# Designing a minibinder against an asterid bis(5'-adenosyl)-triphosphatase

A tyrosine near the end of a helix marks this site on bis(5'-adenosyl)-triphosphatase from asterids. Around it lie loops and a glutamate-rich helix, facing a helical binder of 90 residues.

Target sequence: MEATSYMFGPYKIDKKEVFYSTDFSYALVNLRPLLPVHVLVCPRREVQRFAELTTDETSDLWITAQKVGKQLESYHKASSLTFTIQDGPQAGQTVPHVHIHIIPRKSGDFEKNDEIYDALDVKEKEMKQSLDLDKERKDRSIEEMAEEADEYRKLF

Starting binder: GEEARRRAEEKLRRVKAMLAEIQELAKGVKSKELKKLARFFRYNAIMLMGQLELLIEGKLKPSKFRRFRFRRLEEFYREVKEKLLKELAQ

Computed backbone of the complex, before any changes:
């Protein structure tokens, strides 16, 4: 399946940053200068809230997240995963499109286990800022994210 | 091989030093947002250290390690350090 366009809210995602997709969902590497350990799984349809997904979309989204998470945990030699959705602005959603954060976890990554949610708040804000500036993104940044996506693409 | 291992060891020492410095600076900061930023830096540093350790142990091929991962962490370090120092200078 090639030449397809991917949307993340109002933002068009370069297909080079997508490393896995189904008829209903896609997975993409991190869009800002962070390690690609943290990835996103999104429905293909622009849907703002989780409850607006169809049954098929919901099932496919989580099966996709399960597959992606398994491969990333193994690839990074992590020992756990955090899967999270910030559903709605008051929960910290910054882009109006359902997205599952998949975060490989290691011993010592945070002093307290729930500090991951502070990091997610920072990540959500940074992601939106990066996408708002995307019109001026350097080719080098896109190429680097494409390389990370290529590594993950080989896992499937 | 051996050159890639030596480079990974040097980078690992650098990441450890950057993390230690950010953690120390963050102790003196009261800003909740800057503390969150420091925790985010810690996560990224720990994950990169893990990749560097795999390189050193021969469990990750050098061709699978992207050099820009270290560059991006170093850029993030400079950003976080600048913000922490600015707050501490008040």
């Amino acid at each position: 399946m090639e030449a397809t366009s991917y949307m993340f809210g109002p933002y068009k995602i370069d297909k080079k940053e997508v490393f896995y997709s189904t008829d209903f969902s896609y997975a993409l590497v991190n869009l800002r200068p962070l390690l690609p350990v943290h990835v996103l799984v999104c429905p293909r349809r622009e849907v703002q809230r989780f409850a607006e997904l169809t049954t098929d979309e919901t099932s496919d989204l989580w099966i996709t997240a399960q597959k992606v998470g398994k491969q990333l945990e193994s690839y990074h030699k992590a020992s756990s995963l955090t899967f999270t959705i910030q559903d709605g602005p008051q929960a910290g959603q910054t882009v109006p499109h359902v997205h599952i954060h998949i975060i490989p976890r290691k011993s010592g990554d945070f002093e307290k286990n729930d500090e991951i949610y502070d990091a997610l708040d920072v990540k959500e804000k940074e992601m939106k800022q990066s996408l708002d500036l995307d019109k001026e993104r350097k080719d080098r940044s896109i190429e680097e994210m494409a390389e990370e996506a290529d590594e993950y693409r080989k896992l499937f | 091989g051996e050159e890639a291992r030596r480079r990974a060891e040097e980078k690992l020492r650098r990441v450890k030093a950057m993390l230690a410095e950010i953690q120390e600076l963050a102790k003196g900061v009261k800003s909740k947002e800057l503390k969150k930023l420091a925790r985010f830096f810690r996560y990224n540093a720990i994950m990169l250290m893990g990749q560097l350790e795999l390189l050193i142990e021969g469990k990750l091929k050098p061709s699978k390690f992207r050099r820009f991962r270290f560059r991006r962490l170093e850029e993030f370090y400079r950003e976080v350090k600048e913000k922490l120092l600015k707050e501490l200078a008040q």

All structures and outcomes here are computational predictions, not measurements. Each design makes its substitutions in the best binder so far and is compared with it.

## M47L and K64M

Is predicted binding gained or reduced with M47L and K64M?

Reduced. In the starting binder, Met47 on helix 2 rests against the target's Val37 and Lys106, while Lys64 on helix 3 pairs with the target's Glu151. Methionine cannot form that salt bridge, but the variant has no reliable modelled placement, so the cause is uncertain.

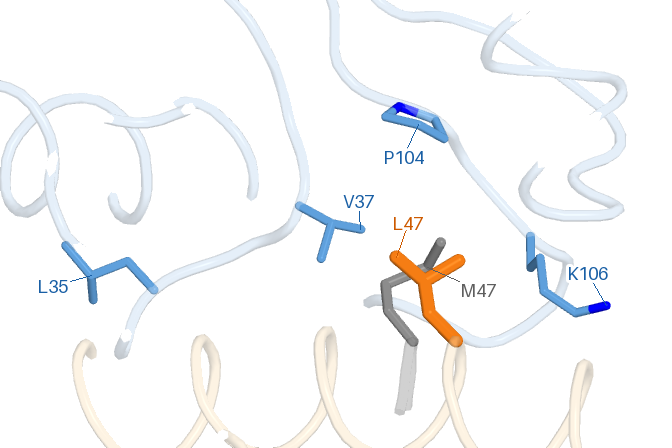
M47L near the target's Val37, Pro104 and Lys106, with the old side chain gray, the new one orange and target residues blue. These views use one predicted model apiece and draw its polar contacts as dashes; the discussion ignores those that don't recur across predictions.

## R42D and L54Y

How do R42D and L54Y alter predicted recognition of the target?

Recognition worsens. On helix 2, Arg42 hydrogen-bonds to the backbone of the target's Gly108, and Leu54 lies against the target's Lys77. Aspartate might be repelled by the target's nearby Asp109, though this variant too cannot be placed with confidence.

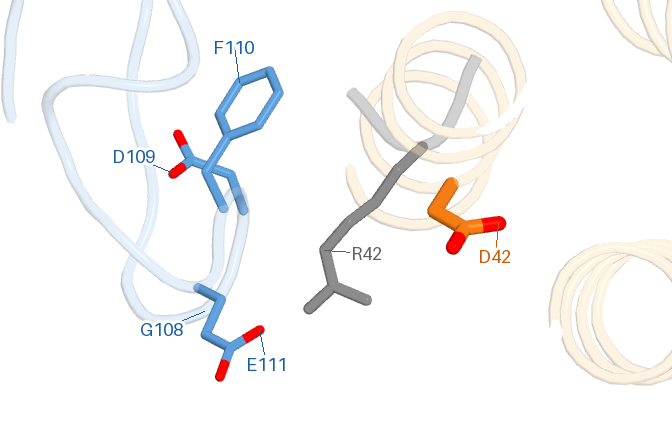
R42D near the target's Gly108, Asp109 and Phe110.

## L54N and K64R

Does the variant with L54N and K64R show enhanced predicted affinity?

Yes, enhanced, and both substitutions are kept. The binder's Asn54 still touches the target's Lys77 and adds backbone hydrogen bonds to its Ser74 and Tyr75, which leucine's side chain cannot make. Arg64 pairs with the target's Glu147 instead of Glu151. The binder also shifts, giving up salt bridges to the target's Asp121 and Lys125, so the gain may reflect the whole new arrangement.

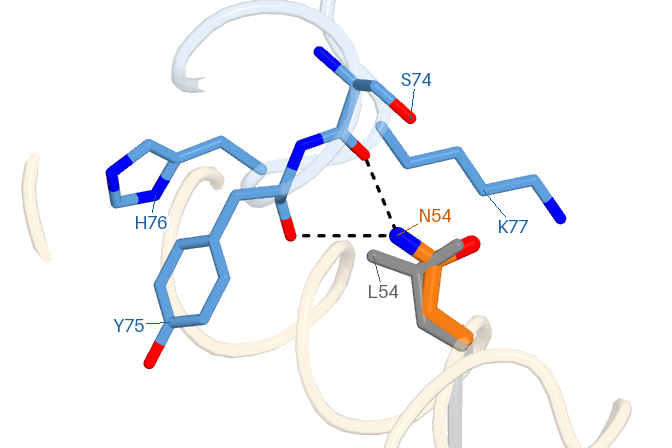
L54N near the target's Ser74, Tyr75 and Lys77, with the old binder overlaid on the new pose.

## N54I, R64G, R69F and R72M

True or false: N54I, R64G, R69F and R72M would cost the binder some predicted binding.

True, and a great deal is lost. Ile54 forfeits the asparagine's hydrogen bonds. On helix 3, replacing the arginines at 64, 69 and 72 removes salt bridges to the target's Glu147, Glu148 and Glu144, respectively. Phe69 and Met72 settle against the target's Pro36 and Pro33, but nonpolar packing seems a poor exchange for these polar links.

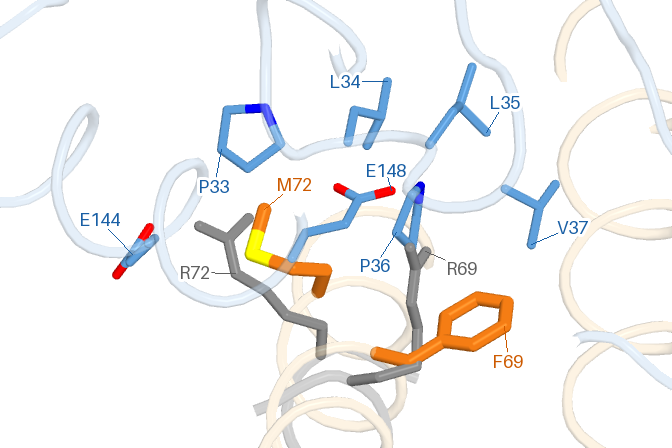
R72M and R69F near the target's Pro33, Pro36, Glu144 and Glu148.

## G50L and E53G

Might the variant with G50L and E53G be expected to bind more poorly?

Yes, much poorer binding is expected. Leu50 presses against the target's Lys106, which glycine only grazed, and Gly53 gives up a salt bridge to the target's Lys77. The binder's Met47 also leaves the target's His76 and Pro104. Added bulk may push helix 2 away, and the new glycine may weaken that helix.

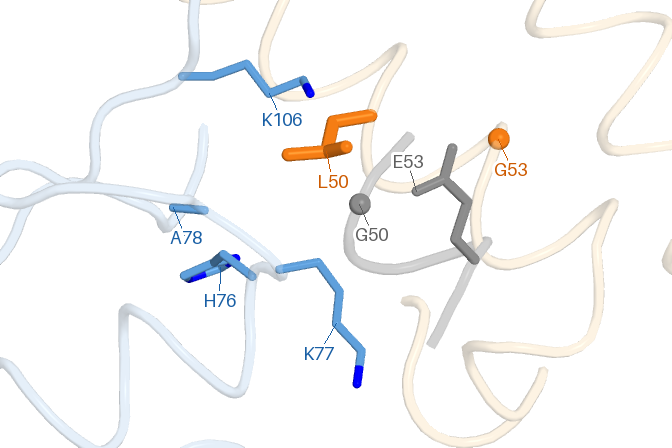
G50L and E53G near the target's His76, Lys77 and Lys106.

## M47Y and Q51E

After M47Y and Q51E, is the binder predicted to attach better than before?

No, it attaches far less well. Tyr47 gains backbone hydrogen bonds to the target's Pro104, Arg105 and Lys106 but loses methionine's contact with its His76. Glu51 abandons the target's Tyr75 and His76, which glutamine touched. A charge may be unwelcome against these rings, or the rigid tyrosine may fit poorly despite its new bonds.

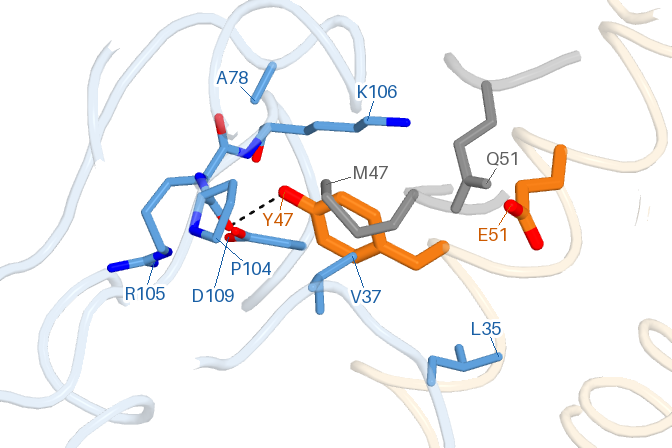
M47Y and Q51E near the target's Val37, Pro104, Arg105 and Lys106.

## E57M and F68R

Is predicted binding gained or reduced with E57M and F68R?

Gained, and both carry forward. On helix 3, Phe68 lay against the target's Glu144 and Glu147, and Arg68 now forms salt bridges with both. Matching their charge plausibly outweighs the salt bridge to the target's Lys77 that Met57 surrenders, although neither substitution is tested alone.

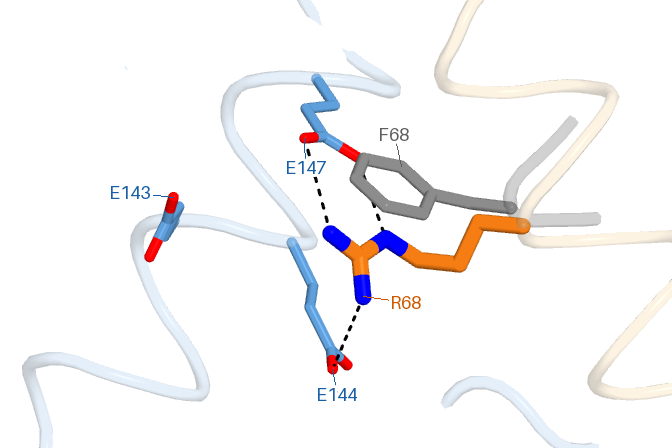
F68R near the target's Glu143, Glu144 and Glu147.

## L60I and F65W

How do L60I and F65W alter predicted recognition?

Recognition worsens. Ile60, in the binder's loop, touches the target's Tyr75 as leucine did. Trp65 on helix 3 keeps phenylalanine's partners, the target's Glu147, Glu148 and Glu151. These contacts do not explain the decline, though the binder's Gln51 and Ser63 lose hydrogen bonds to the target's Tyr75 and Glu151, respectively.

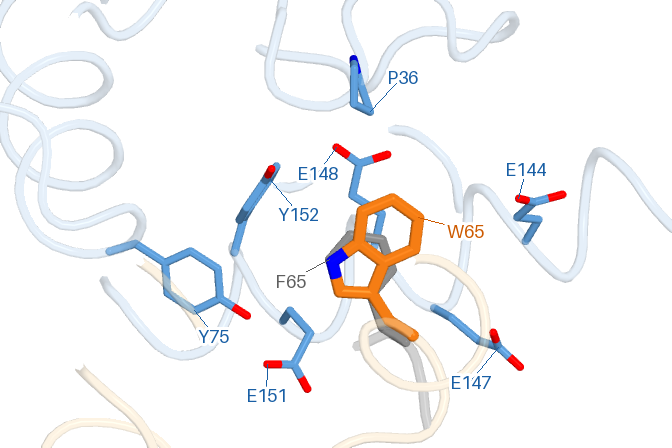
F65W near the target's Tyr75, Glu147, Glu148 and Glu151.

## F40Y, I46V, L60F and S63D

Does the variant with F40Y, I46V, L60F and S63D show enhanced predicted affinity?

No, it is greatly diminished. Asp63 replaces serine's hydrogen bond to the target's Glu151 with a like charge, a probable penalty. On helix 2, Tyr40 loses the target's Asp118 and Val122 and reaches its Leu34. Val46 and Phe60 both find additional partners, but the combination still fares badly.

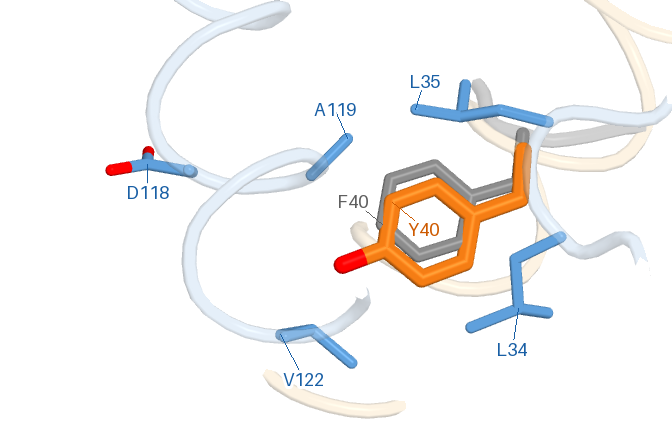
F40Y near the target's Leu34, Asp118, Ala119 and Val122.

## F40L and R72E

True or false: F40L and R72E would cost the binder some predicted binding.

True, binding is lost. Leu40 touches the target's Leu35 and Ala119 but, like tyrosine, misses its Asp118 and Val122, suggesting that phenylalanine's shape suits this spot. Glu72 breaks the salt bridge to the target's Glu144 and puts negative charge near an acidic helix.

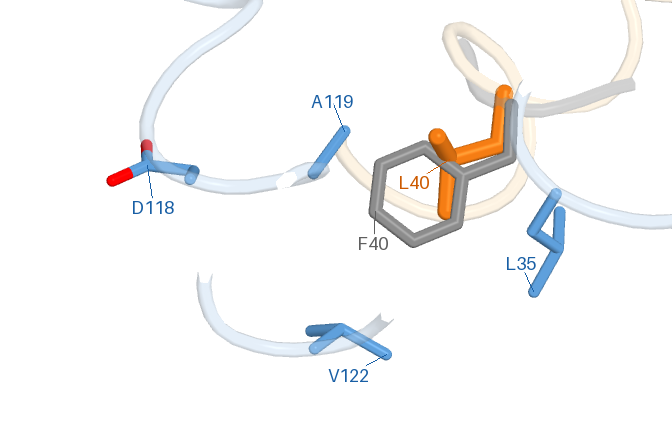
F40L near the target's Leu35, Asp118, Ala119 and Val122.

## I46L, M49Q, Q51I and R66H

Might the variant with I46L, M49Q, Q51I and R66H be expected to bind more poorly?

No, it should bind better, and all four are kept. Leu46 trades packing against the target's Lys106 for a backbone hydrogen bond to it, and rests on its Asp109. Ile51 covers the target's Tyr75 and His76 without glutamine's hydrogen bonds, so nonpolar contact appears sufficient there. His66 keeps a hydrogen bond to that tyrosine but drops the salt bridge to the target's Glu151. Position 49 makes no lasting contact either way, and no single substitution can be credited.

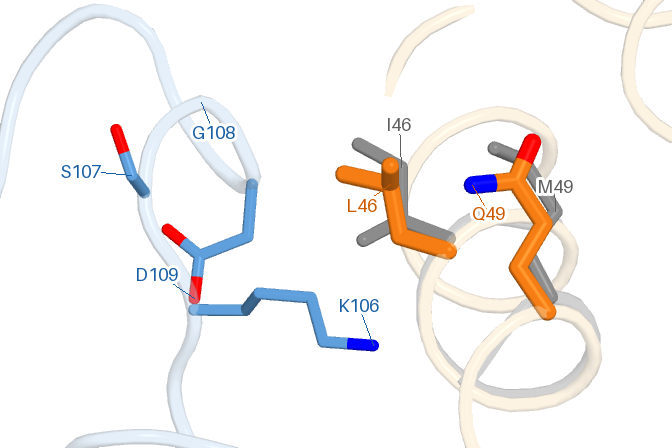
I46L and M49Q near the target's Lys106, Gly108 and Asp109.

## Y43E and I51A

After Y43E and I51A, is the binder predicted to attach better?

No, it attaches less well. Tyr43 on helix 2 nestled among the target's Val37, Ile103, Asp109 and Phe110 and hydrogen-bonded to its Pro104 backbone. Glu43 exchanges all this for a salt bridge to the target's Lys123, while the smaller Ala51 loses the target's His76. Both probably leave surface uncovered.

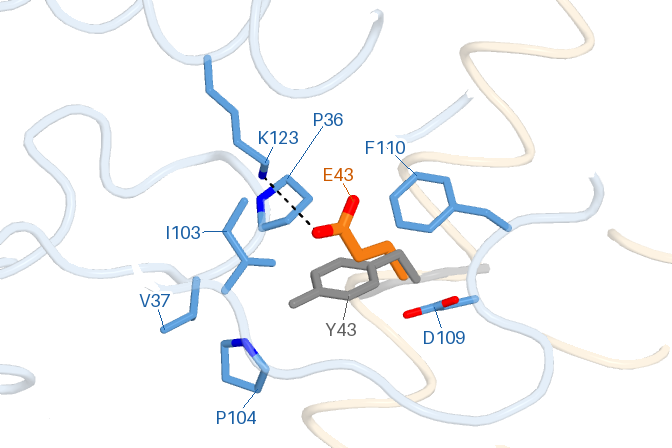
Y43E near the target's Val37, Ile103, Pro104, Phe110 and Lys123.

## N44A and G50P

Is predicted binding gained or reduced with N44A and G50P?

Sharply reduced. Both positions made only glancing contact before. Now Ala44 meets the target's Pro36, and Pro50 meets its His76 and Lys77. Yet proline lacks the backbone hydrogen a helix needs and may distort helix 2, which would fit the binder's Tyr43 losing the target's Ile103.

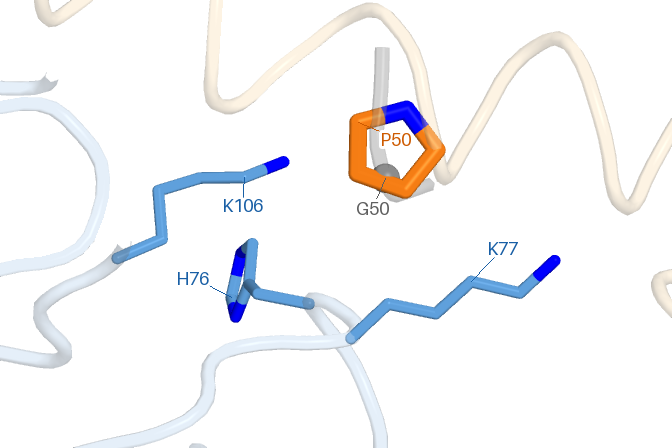
G50P near the target's His76, Lys77 and Lys106.

## L46M and N54D

How do L46M and N54D alter predicted recognition?

Recognition worsens greatly. Met46 keeps leucine's contacts and adds the target's Gly108. Asp54 gains a salt bridge to the target's Lys77 but loses the backbone bonds to its Ser74 and Tyr75. Asparagine's amide can donate hydrogen bonds to carbonyl oxygens and aspartate's carboxylate cannot, which makes this the likelier cause.

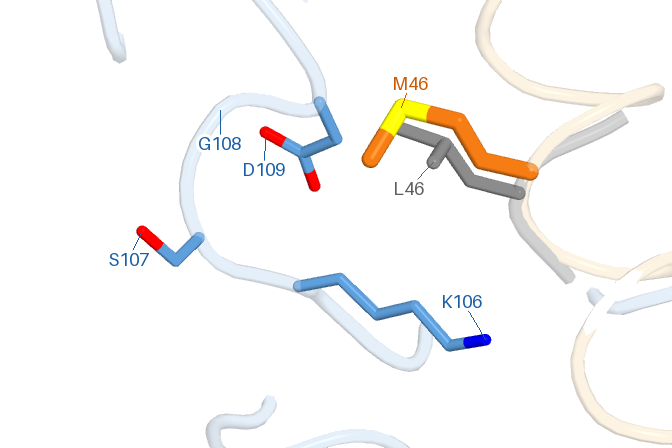
L46M near the target's Lys106, Gly108 and Asp109.

## R39P, E53I, S63E and R68K

Does the variant with R39P, E53I, S63E and R68K show enhanced predicted affinity?

No, diminished. Pro39 removes a salt bridge to the target's Glu115 and may strain helix 2. Lys68 holds the target's Glu147 but not its Glu144, whereas arginine's broad tip engaged both. Glu63 leaves the target's Glu151 for its Lys154, and Ile53 still touches its Lys77. The first two substitutions seem the likeliest costs.

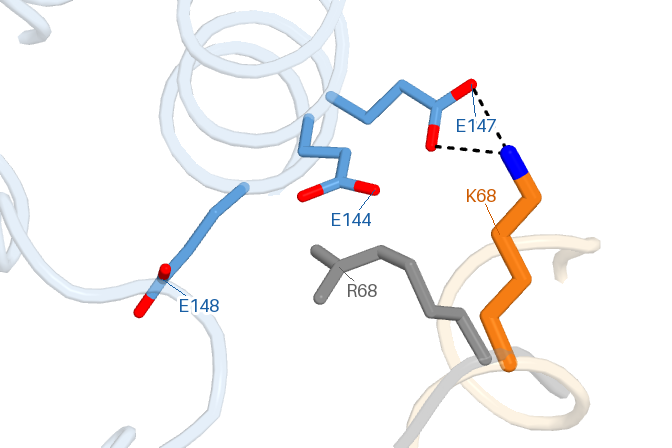
R68K near the target's Glu144, Glu147 and Glu148.

## The resulting binder

The best design overall carries I46L, M49Q, Q51I, N54 from L54N, E57M, K64R, R66H and F68R. It is predicted to bind far better than the starting binder, with a confidently modelled interface.

Final binder: GEEARRRAEEKLRRVKAMLAEIQELAKGVKSKELKKLARFFRYNALMLQGILENLIMGKLKPSRFHRRRFRRLEEFYREVKEKLLKELAQ

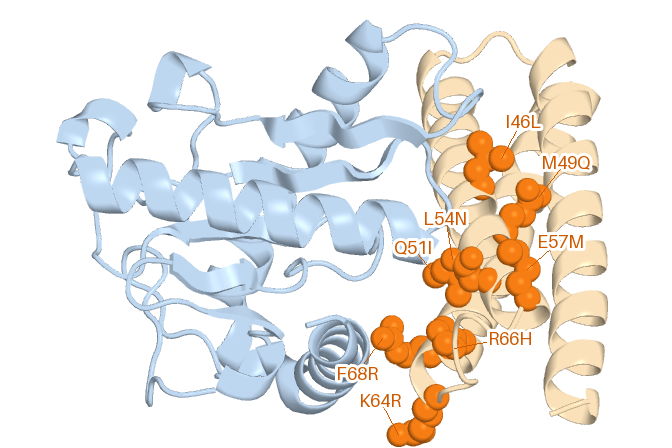
The final complex, with the target pale blue, the binder pale orange and side chains that differ from the start as orange spheres.

## What this target wants

Because the substitutions come in groups, these preferences are inferences. On binder helix 2, the predictions favor Phe40 against the target's Ala119 and Val122, Tyr43 by its Ile103 and Phe110, and flexible Met47 by its Val37 and Pro104. They favor Leu46 along the target's Lys106 loop, Ile51 over its Tyr75 and His76, and a neutral hydrogen-bond donor, Asn54, facing its backbone. The binder's Arg39 and Arg42 add polar anchors.

On helix 3, the predictions favor arginines at 64, 68 and 72 opposite the target's Glu144 and Glu147, with Phe65 packed alongside and Ser63, just before the helix, bonding to its Glu151.

They disfavor proline in helix 2, bulk in place of the binder's Gly50, and acidic side chains at binder positions 42, 43, 51, 54, 63 and 72.